The starting design was an antibody Fv directed at HPr, the phosphocarrier protein, from Bacillales.

Target sequence: MKEQSVIVQLESGLHARPASEFVSAAQRFSSKISLQVGDKTVDGKSILGILSLAVAKGTQVVVQADGQDEEEAVRALTSILASAQ

Starting design: VH: EVQLVESGGGLVQPGGSLRLSCAASGFTDDYFQMHWVRQAPGKGLEWVAYIDEDNGITYYADSVKGRFTISADTSKNTAYLQMNSLRAEDTAVYYCARTETGRREFNFHYWGQGTLVTVSS VL: DIQMTQSPSSLSASVGDRVTITCRASQSVRSSLAWYQQKPGKAPKLLIYSKSNLASGVPSRFSGSRSGTDFTLTISSLQPEDFATYYCQQSLSVPFTFGQGTKVEIK

Computed backbone of the complex, before any changes:
Amino acid sequence: MKEQSVIVQLESGLHARPASEFVSAAQRFSSKISLQVGDKTVDGKSILGILSLAVAKGTQVVVQADGQDEEEAVRALTSILASAQ
Amino acid sequence: EVQLVESGGGLVQPGGSLRLSCAASGFTDDYFQMHWVRQAPGKGLEWVAYIDEDNGITYYADSVKGRFTISADTSKNTAYLQMNSLRAEDTAVYYCARTETGRREFNFHYWGQGTLVTVSS
Amino acid sequence: DIQMTQSPSSLSASVGDRVTITCRASQSVRSSLAWYQQKPGKAPKLLIYSKSNLASGVPSRFSGSRSGTDFTLTISSLQPEDFATYYCQQSLSVPFTFGQGTKVEIK
């Protein structure tokens, strides 16, 4: 398992379109993907899970991946969250 | 053995500049993140700045934004705090701090010893 | 910015007393709240993270809890080495603000 913390730079956080884009990217990896805020962890491939976190710009999150492509997954997904869009 | 060591503090006049260093050793992860936290004499803790070198992220407290710049040289495992336009209220002990390796939250398990910055005429 | 307000600012207690320190967040920080202990002339030491988890090597007399935006650090039986200043800090979102501190003096 690989994990990395990141402070979300997305202007709208993980709402609507950015949430959909994150989920789509996560679904391309064979690894199990999780996103954690505080003590709450959700399935990173679930749009309902991601929206339930209500993540805003400036929020600390932890991206977790467990699988054969876990290192690439963590790197790619943290890069999406660190994007200033 | 994990160690954080600050240096570069000293006496400076208002409007002056100082550069602080935080040398890190003994960390086994492959990413570099560091925080600066300061404490004015007899006062509480104030979070000042953060760098995530791997993702190109910096953040500053409003009290220092525009005057302080955090940076890192990962080849030396060192973070820096460039402090410009110093004011008397910047007088403090400056700590660098970071999370434990593999920790999932920004809680400061590791702290340096602190370096004193005095801004006075 | 999320403001963290501690109370009391100071207190005096006897060895063996139960001590309670509170920290109120200006908005929800969920469970992302840490407590630090600082003794004079020393760097702070992490006691509790994620509202209620003890950091490694911290005695079990320390505990943390949450009710909404109010967080409590409890020392169940105060010891002489617990004389210190205690700070809360939210770690949910930048800036990661600290409370103003609570000084605990032992009579």

All structures and changes in binding were computed, not measured. Numbering is sequential along each chain. Binder residues are marked HC (heavy chain) or LC (light chain), and unmarked residues belong to the target.

The Fv sat mainly against the target's strands. HC Tyr50, Tyr59 and Phe106 and LC Val94 and Phe96 surrounded target Ile7. CDR-L3 formed backbone hydrogen bonds with Gly58 and Gln60, CDR-H2 reached Gln9 and helical Ala82, and CDR-L1 met the Asp39 loop. Each variant was compared with its parent, the best design up to that point.

The first variant combined LC S31K and S91Y. LC Ser31 had hydrogen-bonded to Asp39, while LC Ser91 grazed Gln60. When the pair was modeled, the complex was destabilized. The tyrosine's backbone bonded to Gln60 and the lysine formed a salt bridge with Asp39, but LC Lys51 lost its own bridge there. The added charge may simply have displaced an existing partner.

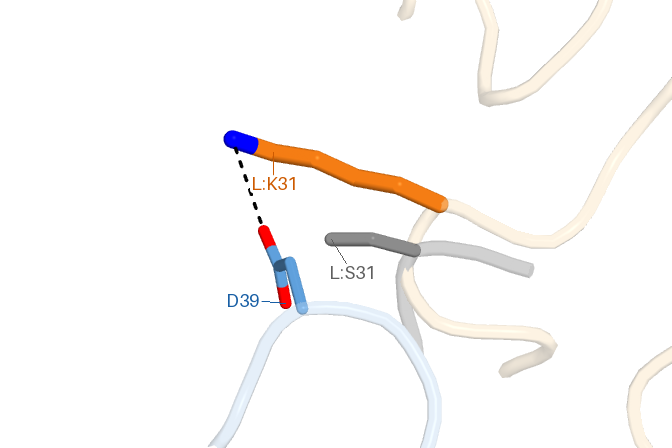
LC S31K beside target Asp39, with the old side chain gray, the new one orange and target residues blue. Throughout, dashed lines are the polar contacts of just the one model drawn; a bond that most other predictions lack is treated as absent in the text.

Next came HC T58K and Y59F with LC S93K. HC Thr58 had no steady contact, HC Tyr59 lay against Ile7 and hydrogen-bonded to Gln9, and LC Ser93 brushed Gly58 and Thr59. Predicted engagement improved, and this variant became the parent. The phenylalanine gave up the hydrogen bond but extended its packing to Lys57 and Gly58, while both lysines only skimmed the target. Broader ring packing may have helped, though its contribution was not isolated.

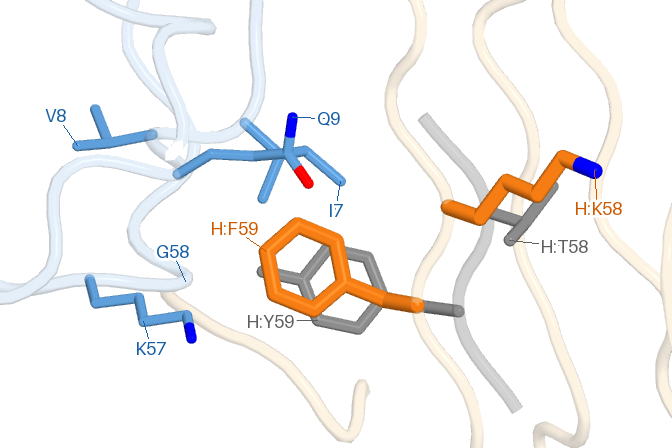
HC Y59F and T58K near target Ile7, Gln9, Lys57 and Gly58.

HC I57L was tried with LC S32A and V94A. HC Ile57 had rested on Gln9 and Ala82, LC Ser32 grazed Gly38, and LC Val94 packed against Ile7 and Gly58. The substitutions left a far weaker predicted binder. No reliable pose emerged, so contacts could not explain the result, although trimming a valine beside Ile7 was a plausible cost.

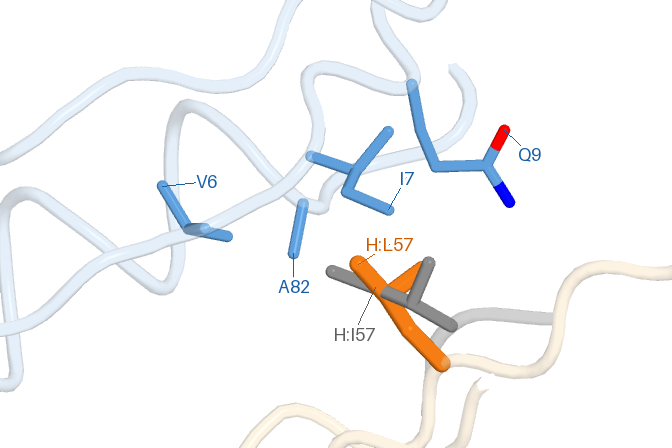
HC I57L with target Val6, Ile7, Gln9 and Ala82.

In CDR-H3, HC G102R and F106Y replaced a glycine that skimmed Glu3 to Ser5 and a phenylalanine lying along Gln60 to Val62. This variant was expected to bind more tightly and became the parent. The tyrosine packed against Ser5 and Val62 and bonded through its backbone to Gln60. The new arginine found no steady partner, but HC Arg104 gained a salt bridge with Glu3, suggesting that the loop as a whole had settled better.

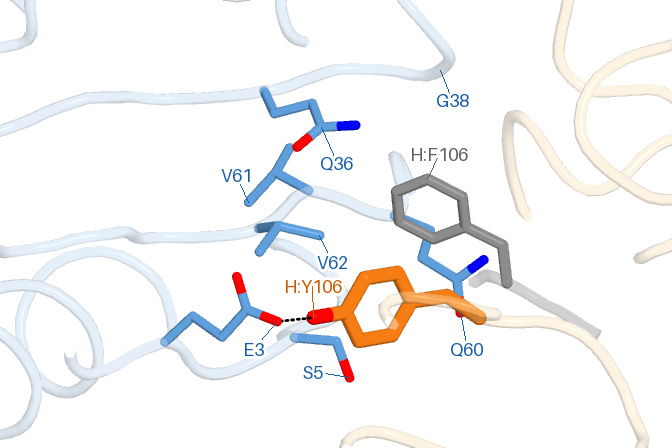
HC F106Y among target Ser5, Gln60, Val61 and Val62.

HC F59Y and LC K93S restored two starting residues. HC Phe59 had covered Ile7, Lys57 and Gly58, whereas LC Lys93 lightly touched Gly58 and Thr59. In the model, the reversions destabilized the complex. The serine still made only glancing contact. The tyrosine regained its bond to Gln9 but left Lys57 and Gly58, and HC Tyr106 lost its hold on Ser5 and Gln60. The restored bond apparently did not offset those losses.

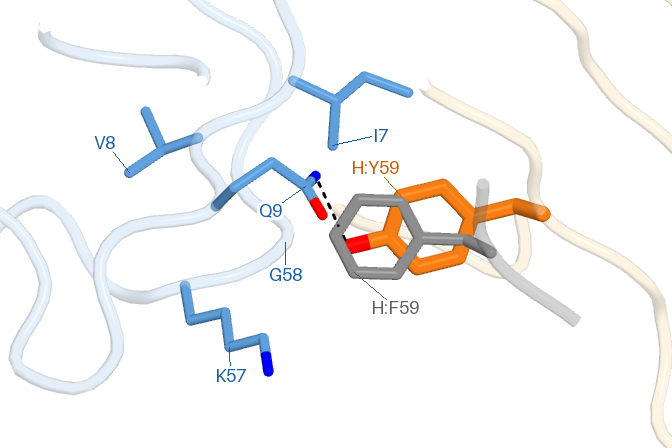
HC F59Y with target Ile7, Gln9, Lys57 and Gly58.

HC F59M changed the same ring, alongside LC S32D at the serine grazing Gly38. Predicted engagement fell sharply. Methionine kept only the Ile7 contact, and the aspartate bonded to the Gly38 backbone. A flexible chain probably covered this surface less well than a ring, and a carboxylate near Asp39 may have added repulsion.

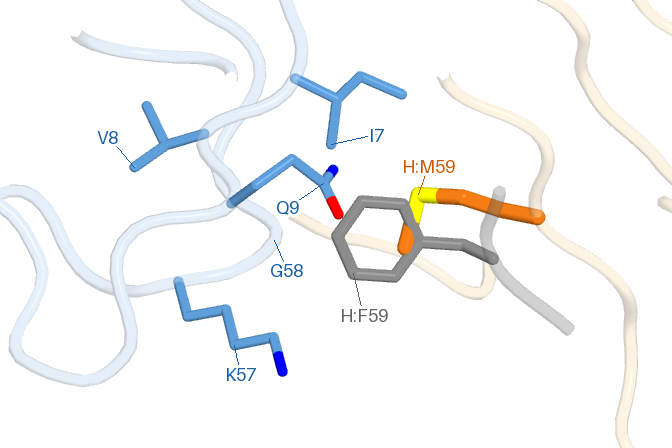
HC F59M near target Ile7, Lys57 and Gly58.

LC S31L and F96M replaced the serine bonded to Asp39 and a ring touching Ile7 and Gln60. They made the design a weaker predicted binder. Leucine touched Asp39 without hydrogen bonding, the LC Lys51 salt bridge disappeared, and methionine reached Gln60 but not Ile7. A charged site had thus lost polar partners while a hydrophobic site lost cover, and either could have mattered.

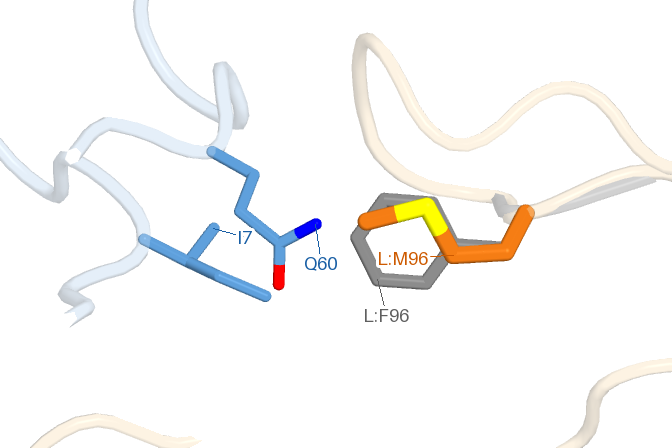
LC F96M beside target Ile7 and Gln60.

HC N55L and LC S32L altered an asparagine resting on Ala82 and the serine near Gly38. The variant was predicted to bind more strongly and was carried forward. HC Leu55 reached Val6 as well as Ala82, LC Leu32 packed against Gly38, and the backbones of HC Gly56 and Lys58 bonded to Gln9. Added nonpolar contact and a better-seated CDR-H2 seemingly outweighed the polar contacts lost elsewhere, including HC Gln33's bond to Ser5.

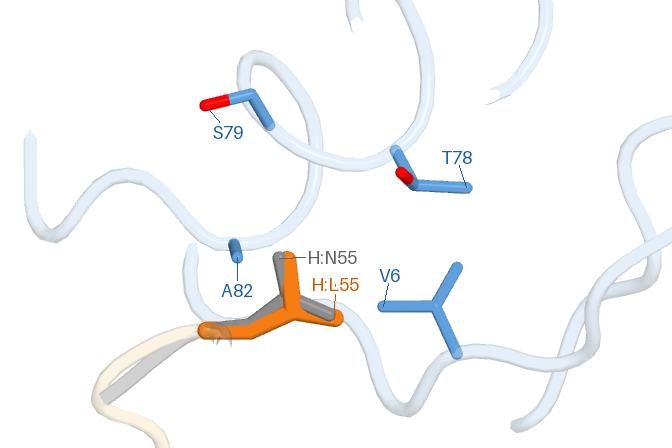
HC N55L with target Val6, Thr78, Ser79 and Ala82.

HC R103Y and R104F were combined with LC V94L. HC Arg103 had grazed Ser5, HC Arg104 paired with Glu3 and Gln36, and LC Val94 sat against Gly58. The modeled complex was greatly destabilized. The tyrosine packed against Glu3, the phenylalanine's backbone bonded to Ser5, and the leucine touched Ile7 while keeping the Gly58 backbone bond. The Glu3 salt bridge and CDR-H2's backbone bonds to Gln9 were gone, perhaps because the bulkier hydrophobic groups shifted the fit.

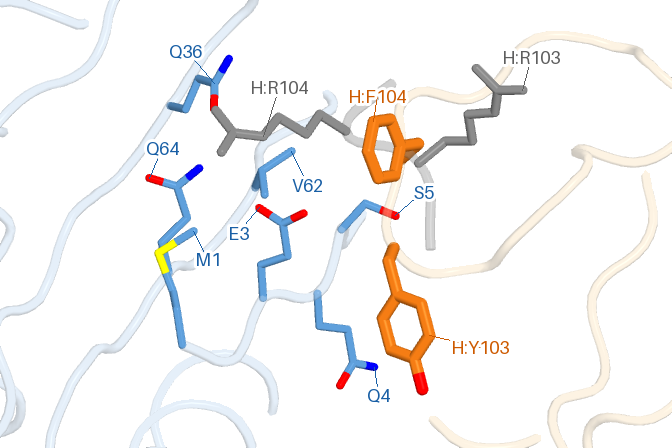
HC R104F and R103Y near target Glu3, Ser5 and Gln36.

Another variant carried HC L55T and F59H with LC S91Q. HC Leu55 had spanned Val6 and Ala82, HC Phe59 covered Ile7, Gln9, Lys57 and Gly58, and LC Ser91 brushed Gln60. Computed engagement was much reduced. Threonine lost Val6, histidine packed only against Ile7 while bonding to Gln9, and the glutamine's backbone bonded to Gln60. New polar contacts apparently could not replace CDR-H2's lost packing and backbone bonds.

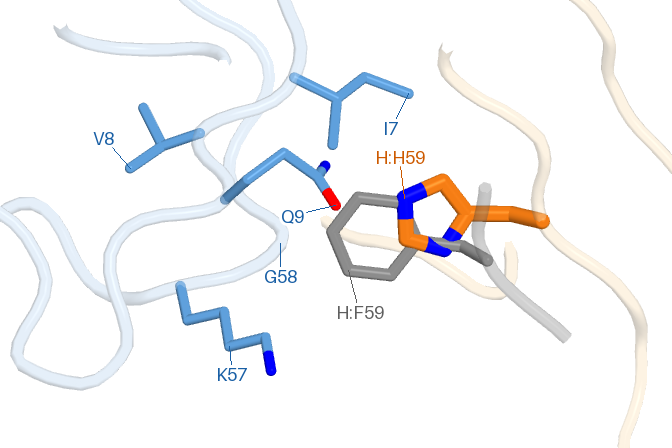
HC F59H with target Ile7, Gln9, Lys57 and Gly58.

HC Y31L and Y50S came with LC S31R. HC Tyr31 had no stable contact, HC Tyr50 lay against Ile7, and LC Ser31 bonded to Asp39. The result was a much weaker predicted binder. Neither new HC residue held the target, and the arginine merely grazed Gly38. Uncovering Ile7 and losing the Asp39 bond were both likely costs, and CDR-H2 also loosened at Gln9 and Ala82.

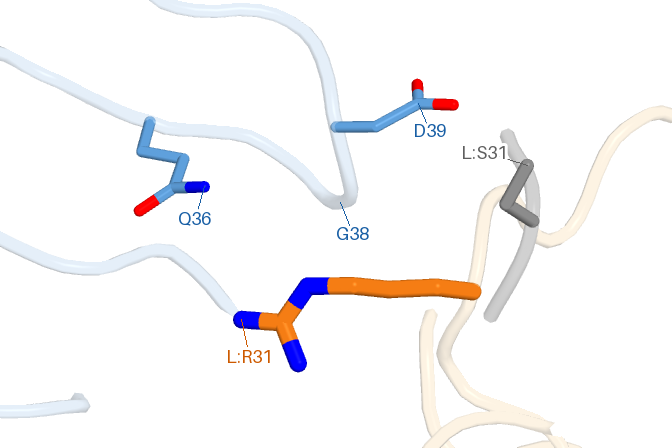
LC S31R near target Gln36, Gly38 and Asp39.

HC F59Y was then paired with HC R104K, changing the ring spanning Ile7 to Gly58 and the arginine bound to Glu3 and Gln36. This variant was expected to bind about as well as the parent, which was retained. Here tyrosine preserved the ring's packing and bonded to the Val8 backbone, while lysine made no steady contact. The Glu3 bridge seemed dispensable, though new contacts to Lys2 and Thr78 may have compensated.

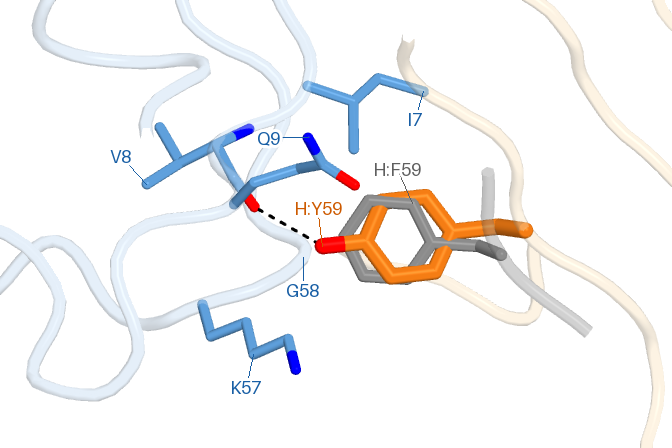
HC F59Y beside target Ile7, Val8, Gln9, Lys57 and Gly58.

HC R104K also appeared with HC Y106I and LC S31N. Besides the arginine's links to Glu3 and Gln36, this involved a tyrosine lying over Ser5, Ile7 and Gln60 and the serine bonded to Asp39. The modeled complex was stabilized, making this the new parent. Isoleucine packed against Ile7 and Gln60, and the backbones of HC Ile106 and Lys104 bonded to Gln60 and Ser5, respectively. Asparagine packed against Gly38 and Asp39 and bonded to the latter's backbone. A smaller side chain may have let CDR-H3 lie closer, though no substitution could be credited alone.

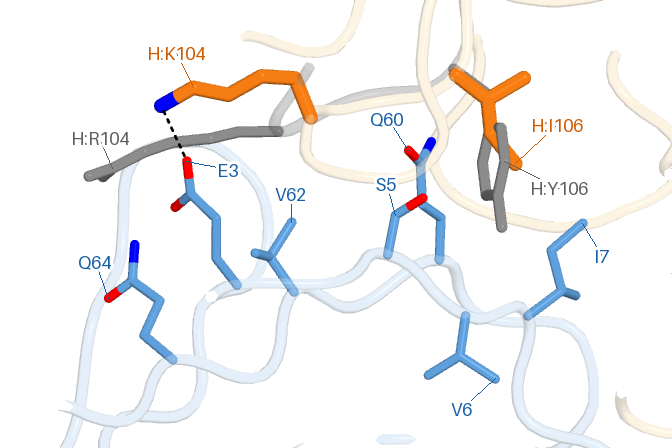
HC Y106I and R104K near target Glu3, Ser5, Ile7 and Gln60.

HC F59Y was tested with HC R102S. The phenylalanine still covered its patch around Ile7, and the arginine now touched Gln4 and bonded through its backbone to Ser5. Predicted engagement was comparable, and the parent stayed. Tyrosine kept the packing and added bonds to the Val8 and Gly58 backbones, while serine kept the Ser5 bonds. Those bonds probably survived because they did not require arginine's side chain.

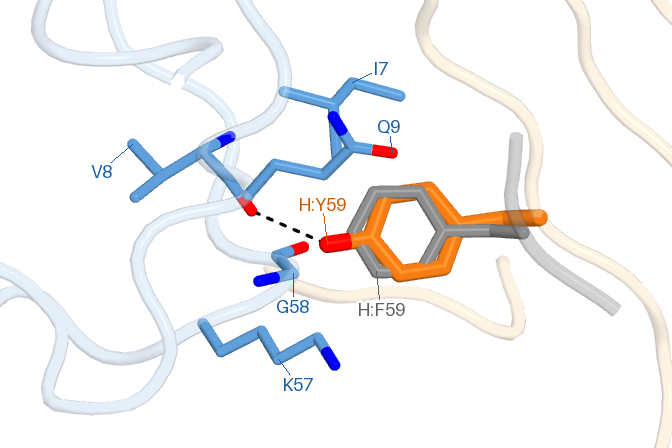
HC F59Y with target Ile7, Val8, Lys57 and Gly58.

HC I57P and LC R30A replaced the isoleucine on Gln9 and Ala82 and an arginine that bridged to Asp39 and packed against Val37 and Lys40. They left a weaker predicted binder. Proline kept the isoleucine's contacts, but its neighbors lost their backbone bonds to Gln9, possibly through a change in loop shape. Alanine scarcely reached the target, forfeiting a salt bridge that may have outweighed the arginine's repulsion from Lys40.

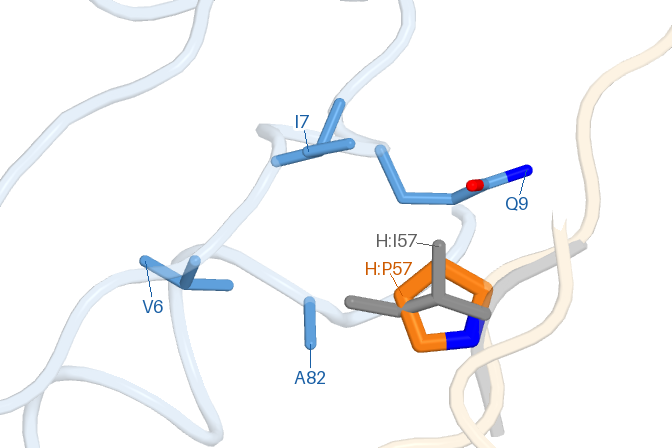
HC I57P near target Val6, Ile7, Gln9 and Ala82.

LC V94G and F96W changed two residues that packed against Ile7, the valine also touching Gly58. This variant was expected to bind far less tightly. Glycine kept the Gly58 backbone bond but lost the packing, tryptophan still touched Ile7, and CDR-H2 lost its backbone bonds to Gln9. The larger ring apparently could not make up for the missing valine and may itself have crowded the site.

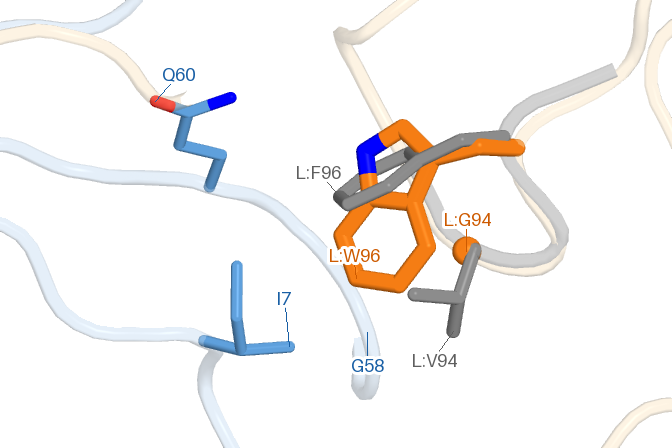
LC V94G and F96W beside target Ile7, Gly58 and Gln60.

HC I57L and LC F96L altered the isoleucine on Gln9 and Ala82 and the ring on Ile7. When they were modeled, the complex was destabilized. HC Leu57 kept both contacts, although the neighboring backbone bonds to Gln9 disappeared, and LC Leu96 made no steady contact. Leucine was probably too short to stand in for that ring.

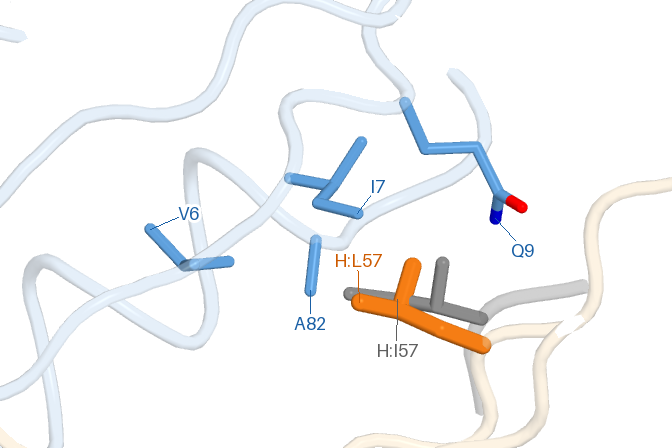
HC I57L with target Ile7, Gln9 and Ala82.

The best design overall carried HC N55L, T58K, Y59F, G102R, R104K and F106I with LC S31N, S32L and S93K. It had a confidently modeled interface and was predicted to bind far better than the starting design.

Final design: VH: EVQLVESGGGLVQPGGSLRLSCAASGFTDDYFQMHWVRQAPGKGLEWVAYIDEDLGIKFYADSVKGRFTISADTSKNTAYLQMNSLRAEDTAVYYCARTETRRKEINFHYWGQGTLVTVSS VL: DIQMTQSPSSLSASVGDRVTITCRASQSVRNLLAWYQQKPGKAPKLLIYSKSNLASGVPSRFSGSRSGTDFTLTISSLQPEDFATYYCQQSLKVPFTFGQGTKVEIK

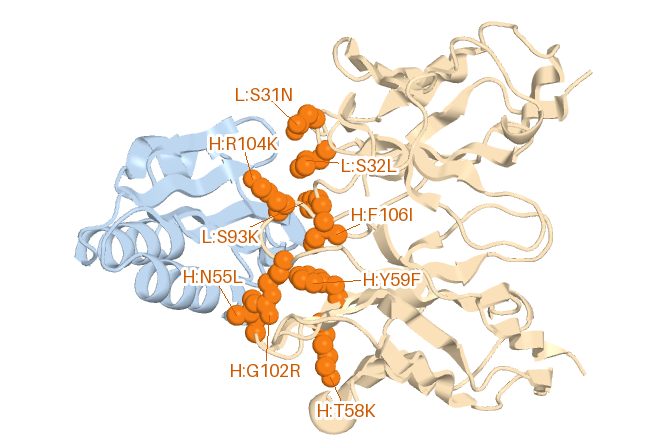
The final complex, with the target pale blue, the binder pale orange and side chains differing from the start as orange spheres.

Taken together, the predictions favored a close hydrophobic enclosure of target Ile7: tyrosine at HC 50, phenylalanine at HC 59 (with tyrosine sometimes comparable), isoleucine at HC 106, valine at LC 94 and phenylalanine at LC 96. At the edges they favored HC Leu55 and Ile57 toward Ala82 and LC Leu32 against Gly38. The Asp39 loop suited arginine at LC 30 and a small, neutral polar residue at LC 31. Binder backbone bonds to Ser5, Gln9, Gly58 and Gln60 completed the interface, whereas a salt bridge to Glu3 appeared optional.

Because substitutions always came in groups, these preferences remained inferences. The predictions disfavored variants that shrank or enlarged LC Val94, replaced LC Phe96 or HC Ile57, removed the HC Tyr50 ring, put methionine or histidine at HC 59, or placed a long basic or hydrophobic side chain at LC 31.